# Side-chain replacements in a minibinder against thermonuclease

The target is a thermonuclease, a nucleic-acid-cleaving enzyme, from Pseudomonadota; the sequence used may be one domain of the protein.

Target sequence: MGYAGKVSHVSDGDTLWVAPDAGGPARKLRLDGIDAPEICQPHGEASRQALARLALNRRVEVRVRRQDDYGRELAHVKVDRQDLGALMVREGQAWSYRWRNHPGPYAAEEAAARQAHRGLFAAGRPELPRDFRQRHGPCPAPGR

Starting binder, 93 residues: MTEEEREEYLELELDKLANHLGKLLEPFEDADEEDPPTAEEYENLKDFLKNYIKKYLKKLRKEYGDHEKIKDFEKKHLEMIKKKFDKKIKKLQ

Here is the predicted structure of the unmutated complex.
């Protein structure tokens, strides 16, 4: 199921809100197929800013794969006919979403970002967001 | 801080926890059908999530008390996790 709208807010590197052109409340979207660092994880704010630069206040096309039990639409989002998830991974601002030995839908973009030492891949071995989430609670609200 | 401001902050904290739980669940809800989690992996995640929710809500209770929104969040999400995971584990046994 798909719709068009404008990005009204970016929460982190893989979570944003879209106000549908058809009206109604803004919808909380989770960019499907990528995994960005949490906002309080190293590189988290840089990842959020990259998504905001690409999408905030811009018209997007949304294709929803599923809605979860936490009020999120897991979706593919295009801006200027370009896949936002692919752009984020290609810039080294998020990981391709993997399961065990399955490299996920943006493996090629991730490989290119690693080879070019972009963003997350510029130095060291950054911790996967999945591992960070398991050992760390939610990031505190800003301004506290 | 006004009571209205306190409730707004609590709602933000609960929303952050909900988003976090959603991301913790994704690997199991979106697992490749050709390489699914085992019953033991589902059982372990279920126990982990229950303890995770209780631990984090205990922190919020220290700051906000046994607020109605915390109680509602806990009841809803523990019940949902139990129901969803018990169903998955039963199918694998």

The site on the target includes basic strand residues (Lys28, Arg30, Arg65, Arg66, Arg72), an acidic cluster (Asp12, Asp14, Glu38), loops bearing Tyr70, Trp99 and Arg100, and a helix carrying Arg133 and Gln134 that leads into a proline-rich tail. The binder has three helices and meets this surface mainly with the first.

Every structure and binding change described here is a computational prediction, not an experimental observation. Each step makes replacements in the parent, the best design so far.

## F48H/M80I

Binder Phe48, in helix 2, rests on target Gln134, and Met80, in helix 3, lies against target Asp69 and Tyr70. Compare this variant with the parent: which is predicted to bind more tightly?

Neither; they look equivalent, and the parent stays. His48 hydrogen-bonds to the backbone of target Gln134, while Ile80 keeps only the Asp69 contact. Small gains and losses may cancel.

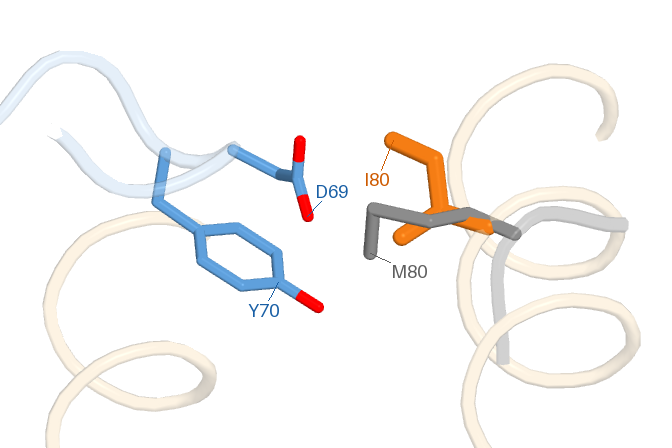
M80I beside target Asp69 and Tyr70, with the old side chain gray, the new one orange and target residues blue. Each close-up shows one of several predicted models, with close polar atoms joined by dashes; the text counts only contacts that most of the models share.

## A18W/D35Q/P37K

Binder Ala18, in helix 1, touches target Tyr70. In the binder's loop, Asp35 pairs with target Arg100 and makes a backbone hydrogen bond to target Trp99, against which Pro37 rests. Would this variant be a stronger or a weaker candidate?

Far weaker, the prediction says, and it is dropped. Trp18 adds a hydrogen bond to the backbone of target Asp69, but Gln35 and Lys37 make no lasting contact. Removing an acid and a rigid proline probably loosens the loop's hold, though the bulky tryptophan may also contribute.

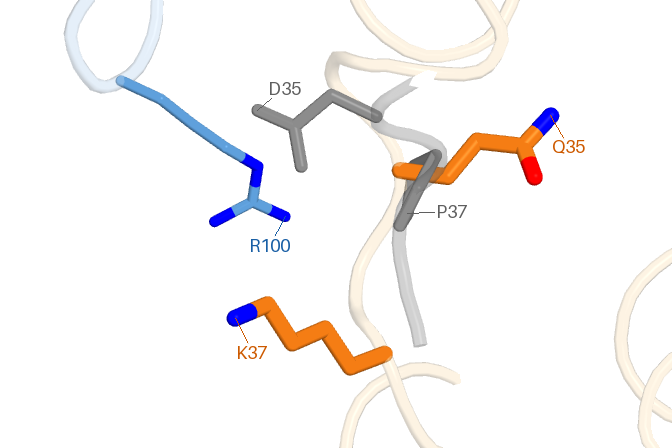
D35Q and P37K near target Arg100, with the old binder laid onto the new pose.

## L10F/L17F

In binder helix 1, Leu10 has no stable partner on the target, and Leu17 touches target Pro138. Is this variant predicted to be a stronger binder than the parent?

No, equivalent, so the parent remains. Phe10 still finds no partner, and Phe17 meets the same proline. Either hydrophobic side chain appears adequate there.

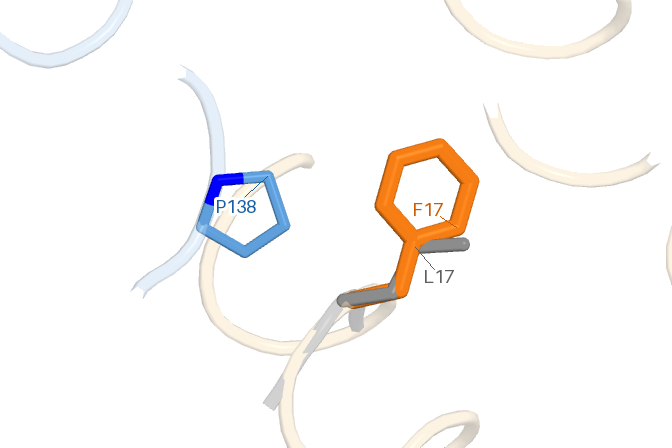
L17F beside target Pro138.

## Y9E/K23Y

Binder Tyr9 lies against target Arg144. Further along helix 1, Lys23 forms salt bridges with target Asp12, Asp14 and Glu38, close to the like charge of Arg133. Following these replacements, how does predicted binding compare with the parent's?

It is comparable, and neither is kept. Glu9 pairs with target Arg144, while Tyr23 hydrogen-bonds to target Asp14 and Thr15 and leans on Arg30 and Arg133. These contacts may offset the lysine's lost salt bridges.

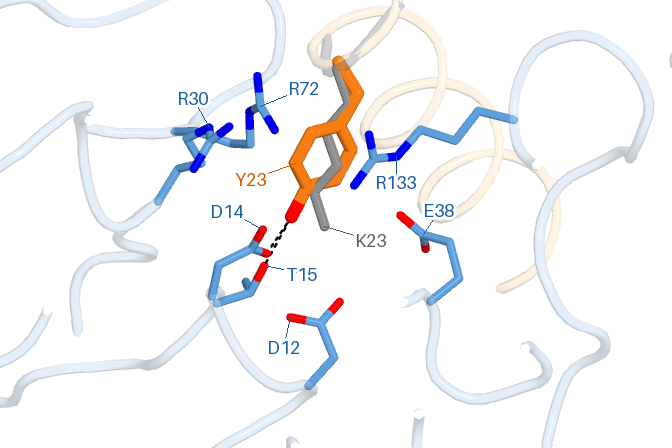
K23Y among target Asp12, Asp14, Thr15, Arg30, Glu38 and Arg133.

## K16Q/H77M

Binder Lys16, in helix 1, runs along target Pro140 and Ala141, and His77, in helix 3, touches target Tyr70. Which is expected to bind more tightly, variant or parent?

Neither, so the parent stands. Gln16 hydrogen-bonds to the target backbone at Cys139 and Pro140, and Met77 keeps the tyrosine contact. The tail seems to accept a neutral amide as readily as a lysine.

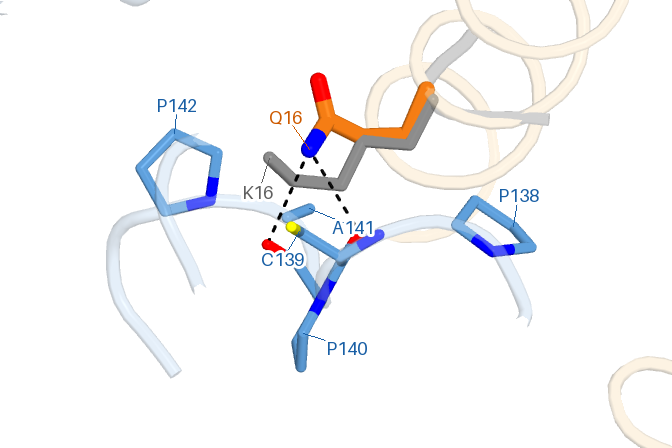
K16Q along the target tail from Pro138 to Pro142.

## L21Y/D32T

Binder Leu21, in helix 1, sits against target Tyr70, while the binder's loop residue Asp32 only grazes target Trp99 and His102. Would these replacements make a stronger or a weaker candidate?

Neither; it is modelled as equivalent and set aside. Tyr21 retains the tyrosine contact, and Thr32 has no steady partner. Binder Glu29 gains a hydrogen bond to target Tyr70 as binder Ala18 loses touch with it, suggesting a rearrangement without net benefit.

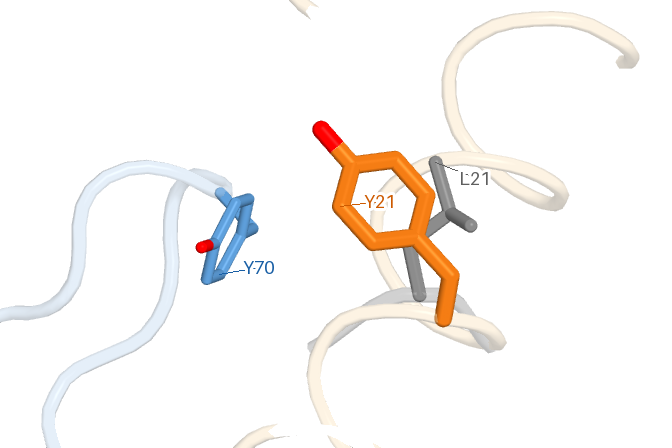
L21Y beside target Tyr70.

## A18I/D32R

The binder's small Ala18 meets target Tyr70, and its Asp32 lies at the fringe of target Trp99 and His102. Is this variant expected to bind more strongly than the parent?

No, more weakly, and it is dropped. Ile18 still touches the tyrosine and Arg32 reaches target His102, while binder Tyr64 loses its hydrogen bond to target Arg144. The contacts do not clearly explain the decline; a branched side chain may fit poorly at 18, or added positive charge may suit this arginine-rich site badly.

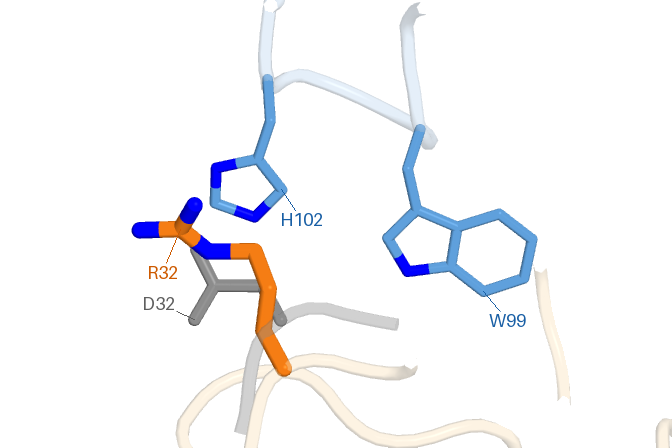
D32R near target Trp99 and His102.

## Y9Q/L24E/E26W

In binder helix 1, Tyr9 touches target Arg144, Leu24 rests on target Arg133 and Gln134, and Glu26 pairs with target Arg30 and Arg72 while touching Leu74. After these replacements, how does the binder compare with the parent?

It is predicted to bind worse, so the parent stays. Gln9 hydrogen-bonds to the target tail's backbone, Glu24 pairs with target Arg133, and Trp26 spreads over a patch including target Arg30, Leu74 and Tyr97. The new salt bridge may not repay the loss of leucine's nonpolar contact, although no replacement is isolated.

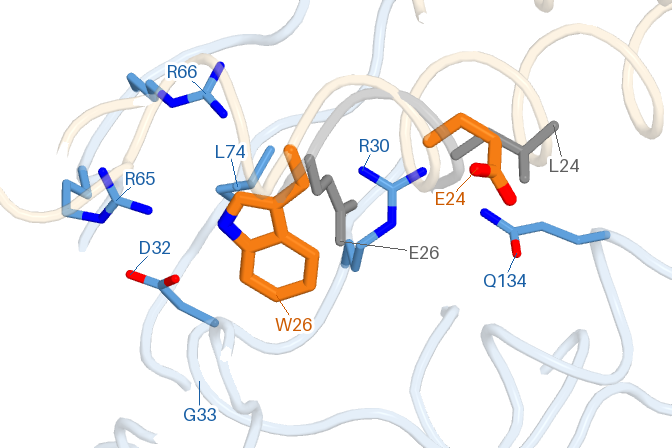
E26W and L24E with target Arg30, Asp32, Gly33, Leu74 and Gln134.

## K23Y/L24E/E26L

Binder Lys23 engages the target's acidic cluster, Leu24 touches the target helix, and Glu26 bridges target Arg30 and Arg72. Between variant and parent, which has the tighter computed binding?

The parent, by a wide margin, and it is retained. Tyr23 hydrogen-bonds to target Asp14 and Thr15, Glu24 to target Gln134, and Leu26 touches target Arg30 and Leu74. The salt bridges at 23 and 26 vanish, as do binder His20's hydrogen bonds to the target backbone. Changing so much of the middle of helix 1 together probably unsettles its fit.

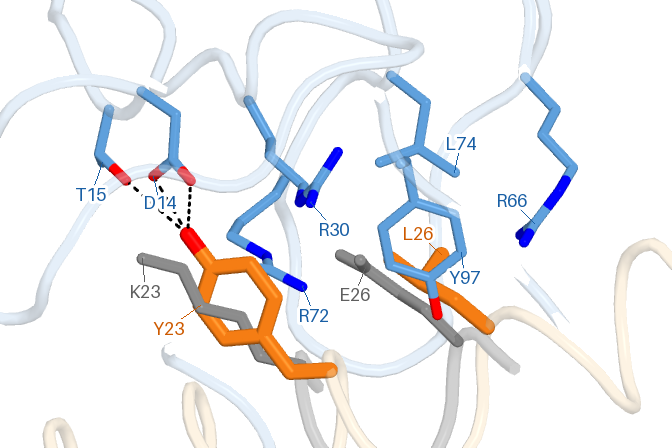
K23Y and E26L with target Asp14, Thr15, Arg30, Arg72 and Leu74.

## L24Y/E26M

Binder Leu24 lies on target Arg133 and Gln134, and Glu26 pairs with target Arg30 and Arg72. Would this variant be a stronger or a weaker candidate?

Weaker, by prediction, and it is discarded. Tyr24 hydrogen-bonds to the target backbone at Arg130 and Gln134, Met26 touches target Arg30 and Leu74, and binder His20 again loses its hydrogen bonds. Replacing Leu24 is common to this decline and the previous two, which suggests leucine fits well, though position 26 changes each time too.

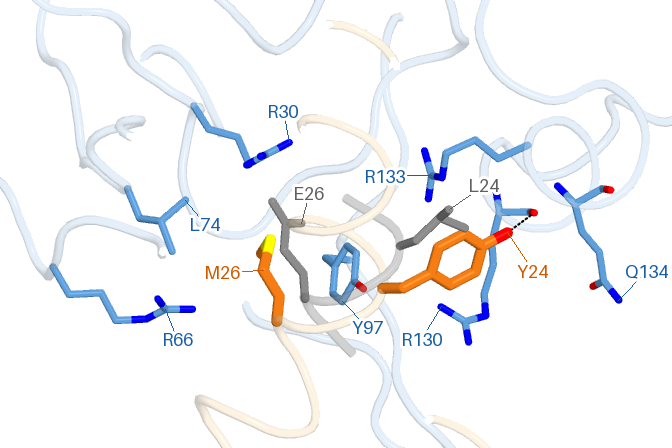
E26M and L24Y with target Arg30, Leu74, Arg130, Arg133 and Gln134.

## Y9R/E13N/H77M

Binder Tyr9 contacts target Arg144, Glu13, one helical turn along, brushes target Ala141, and His77 meets target Tyr70. Is this variant a stronger predicted binder than the parent?

No, equivalent, and the parent carries on. Arg9 only skims the target tail, Asn13 hydrogen-bonds to the backbone of target Ala141, and Met77 stays on the tyrosine. Binder Tyr64 loses its bond to target Arg144, so holding the tail's tip seems to matter little.

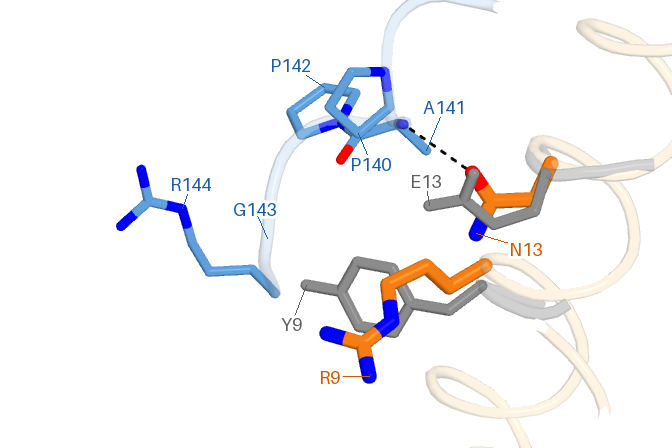
Y9R and E13N along the target tail from Pro140 to Arg144.

## A18P/L24K

Binder Ala18 touches target Tyr70, and Leu24 rests on target Arg133 and Gln134. Following these replacements, how does modelled binding compare with the parent's?

It is worse, and neither is kept. Pro18 retains the tyrosine contact, but Lys24 hardly reaches the target helix. Proline may distort helix 1, and lysine may be repelled by target Arg133; either could explain the loss.

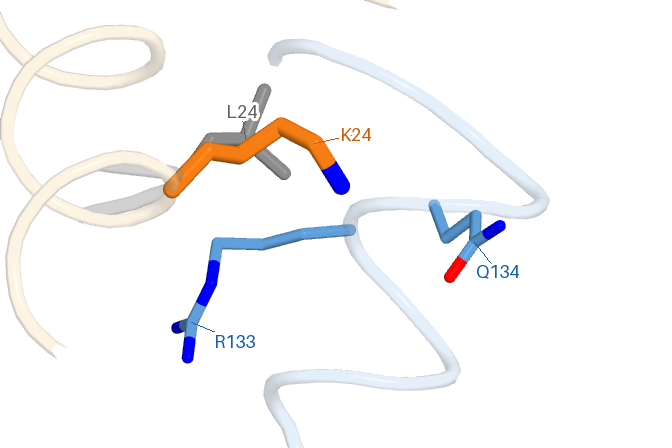
L24K beside target Arg133 and Gln134.

## N19D/Y52H

Binder Asn19, in helix 1, hydrogen-bonds to target Lys28. Binder Tyr52, in helix 2, bonds to the target backbone at Arg133 and His136 and touches Pro138. Compare variant and parent: which is predicted to bind more tightly?

The variant, which becomes the parent. Asp19 forms a salt bridge with target Lys28, and the smaller His52 settles against target Gly137. The gain comes despite lost hydrogen bonds from binder positions 20 and 52. An acid facing the basic strands is a plausible cause, but the histidine may share the credit.

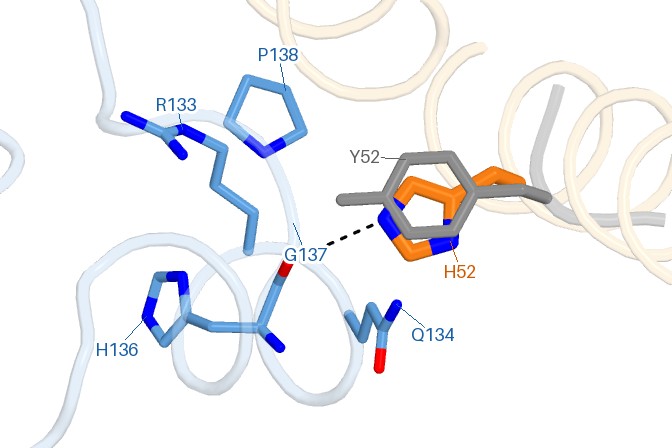
Y52H with target Arg133, Gln134, His136, Gly137 and Pro138.

## L21M/E26D

In the new parent, Leu21 touches target Tyr70, and Glu26 pairs with target Arg30 and Arg72 while contacting Leu74. Would this variant be a stronger or a weaker candidate?

Neither; the prediction is equivalent, and the parent stays. Met21 keeps the tyrosine contact. Asp26 adds a salt bridge to target Arg66 but leaves Leu74 and approaches the like charge of target Asp68, while binder Glu29 loses its own bridge to that arginine. The exchanges appear to balance.

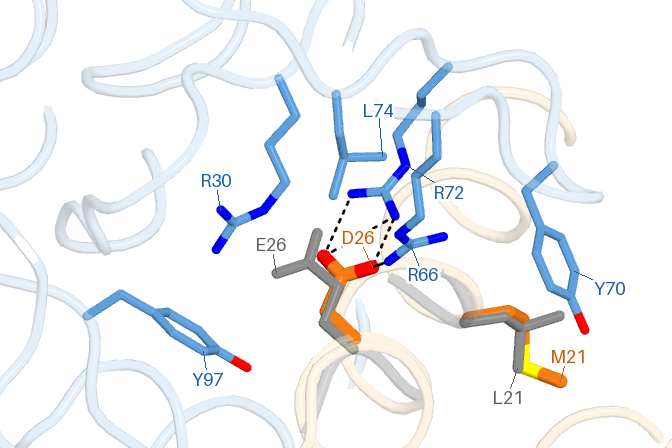
E26D and L21M with target Arg30, Arg66, Tyr70, Arg72 and Leu74.

## D19F/L24F/D30F

Binder Asp19 pairs with target Lys28, Leu24 touches target Arg133, and Asp30, at the end of helix 1, bridges target Arg65 and Arg66. Is this variant computed to bind more strongly than the parent?

No, more weakly, and it is dropped. Phe19 finds target Thr15 and Lys28, Phe24 the target helix, and Phe30 target Arg30, Asp32 and Tyr97. Both aspartates' salt bridges disappear, and binder Lys23 loses those to target Asp12 and Glu38. Aromatic contact seems a poor substitute for charge pairing here, and losing Leu24 may add to the cost.

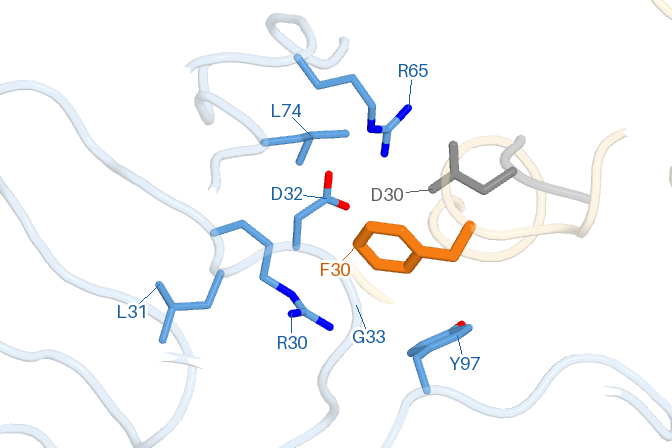
D30F with target Arg30, Asp32, Arg65 and Tyr97.

## L25F/E41I/K84Y

Binder Leu25, in helix 1, touches target Tyr70. Glu41, in helix 2, pairs with target Arg100, and Lys84, in helix 3, with target Asp69. With these replacements, how does the binder compare with the parent?

It is predicted to bind far worse, so the parent remains. Phe25 keeps the tyrosine contact, but Ile41 and Tyr84 lose their partners, and binder Asp35 and Pro37 let go of target Trp99. The two salt bridges probably help anchor the target's loops, though their separate effects are unknown.

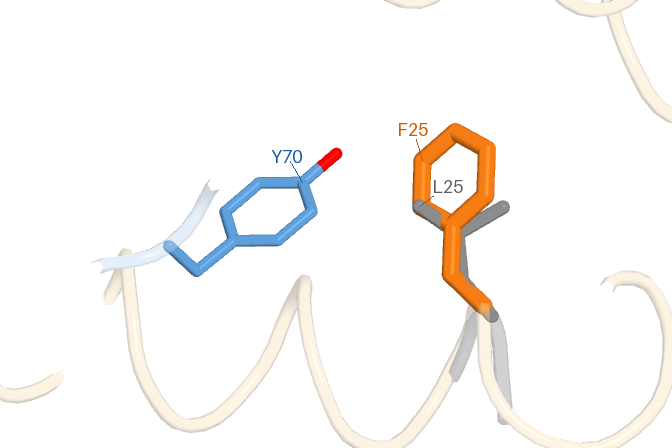
L25F beside target Tyr70.

## L17Q/E26M

Binder Leu17 rests on target Pro138, and Glu26 bridges target Arg30 and Arg72. Which is expected to hold the target more tightly, variant or parent?

Neither, and the parent is kept. Gln17 only brushes the proline, and Met26 lies on target Leu74 and Tyr97. Binder Asp15 and Asp19 now pair with target Arg72, which may make the charge at 26 dispensable.

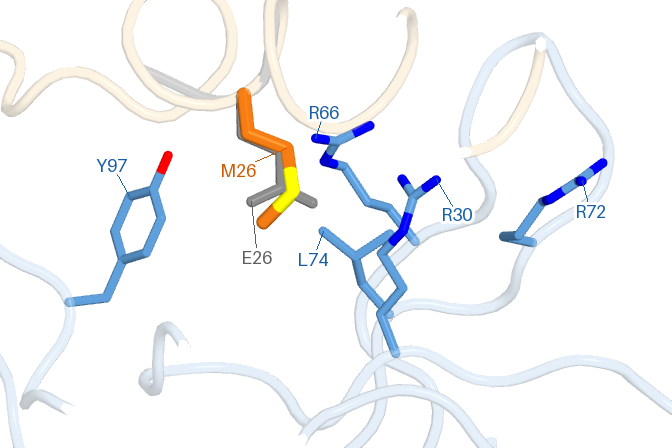
E26M with target Arg30, Arg66, Arg72, Leu74 and Tyr97.

## E13N/E26Q/F48L

In this parent, Glu13 hydrogen-bonds to the backbone of target Ala141, Glu26 pairs with target Arg30 and Arg72, and Phe48 touches target Gln134. Would this variant be a stronger or a weaker candidate?

Stronger, according to the prediction, and all three replacements are kept. Asn13 and Leu48 retain their predecessors' partners. Gln26 hydrogen-bonds to target Arg30 and lies on Leu74 and Tyr97. Binder Asp15 picks up target Arg72, while binder Asp19 trades target Lys28 for Arg30 and Arg72. A neutral amide may free those arginines for other acids, but no replacement can be credited alone.

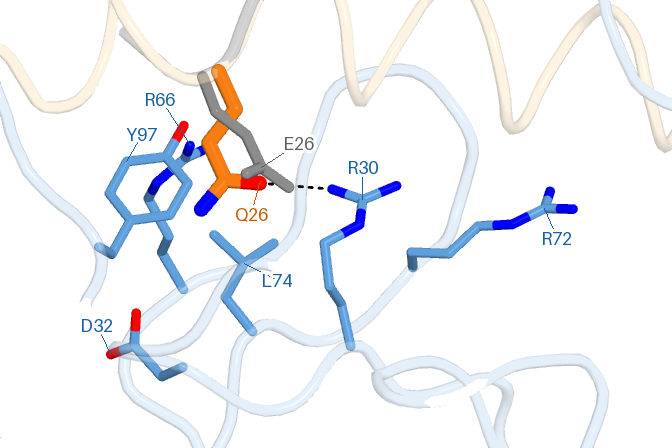
E26Q with target Arg30, Arg72, Leu74 and Tyr97.

## E13N/N19D/E26Q/F48L/Y52H

The best design carries these five replacements and is predicted to bind far better than the start.

Final sequence: MTEEEREEYLELNLDKLADHLGKLLQPFEDADEEDPPTAEEYENLKDLLKNHIKKYLKKLRKEYGDHEKIKDFEKKHLEMIKKKFDKKIKKLQ

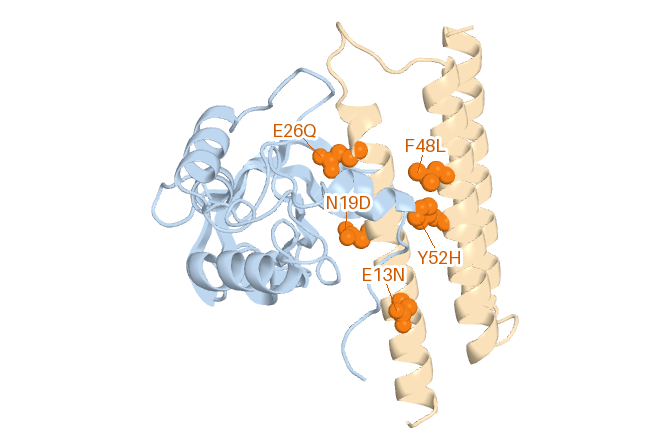
The final complex, with the target pale blue, the binder pale orange and side chains that differ from the start as orange spheres.

Every step changes several residues, so preferences at single positions are inferences. The predictions favor binder acids at 15, 19 and 30 facing the target's basic strands, acids at 35 and 41 for target Arg100, Pro37 against target Trp99, and Lys84 opposite target Asp69. Binder Lys23 matches the acidic cluster, although tyrosine is tolerated in one combination.

They also favor a small alanine at 18 against target Tyr70 and leucine at 24 against the target helix: every variant altering either fares worse. Position 26 need not be charged, and the best design has glutamine there, with histidine at 52. Binder positions 9, 17, 21, 48 and 77 accept varied side chains.

The predictions disfavor trading the salt bridges at 19, 30, 41 and 84 for hydrophobic bulk, stripping the binder's loop of Asp35 and Pro37, and putting proline in the middle of helix 1.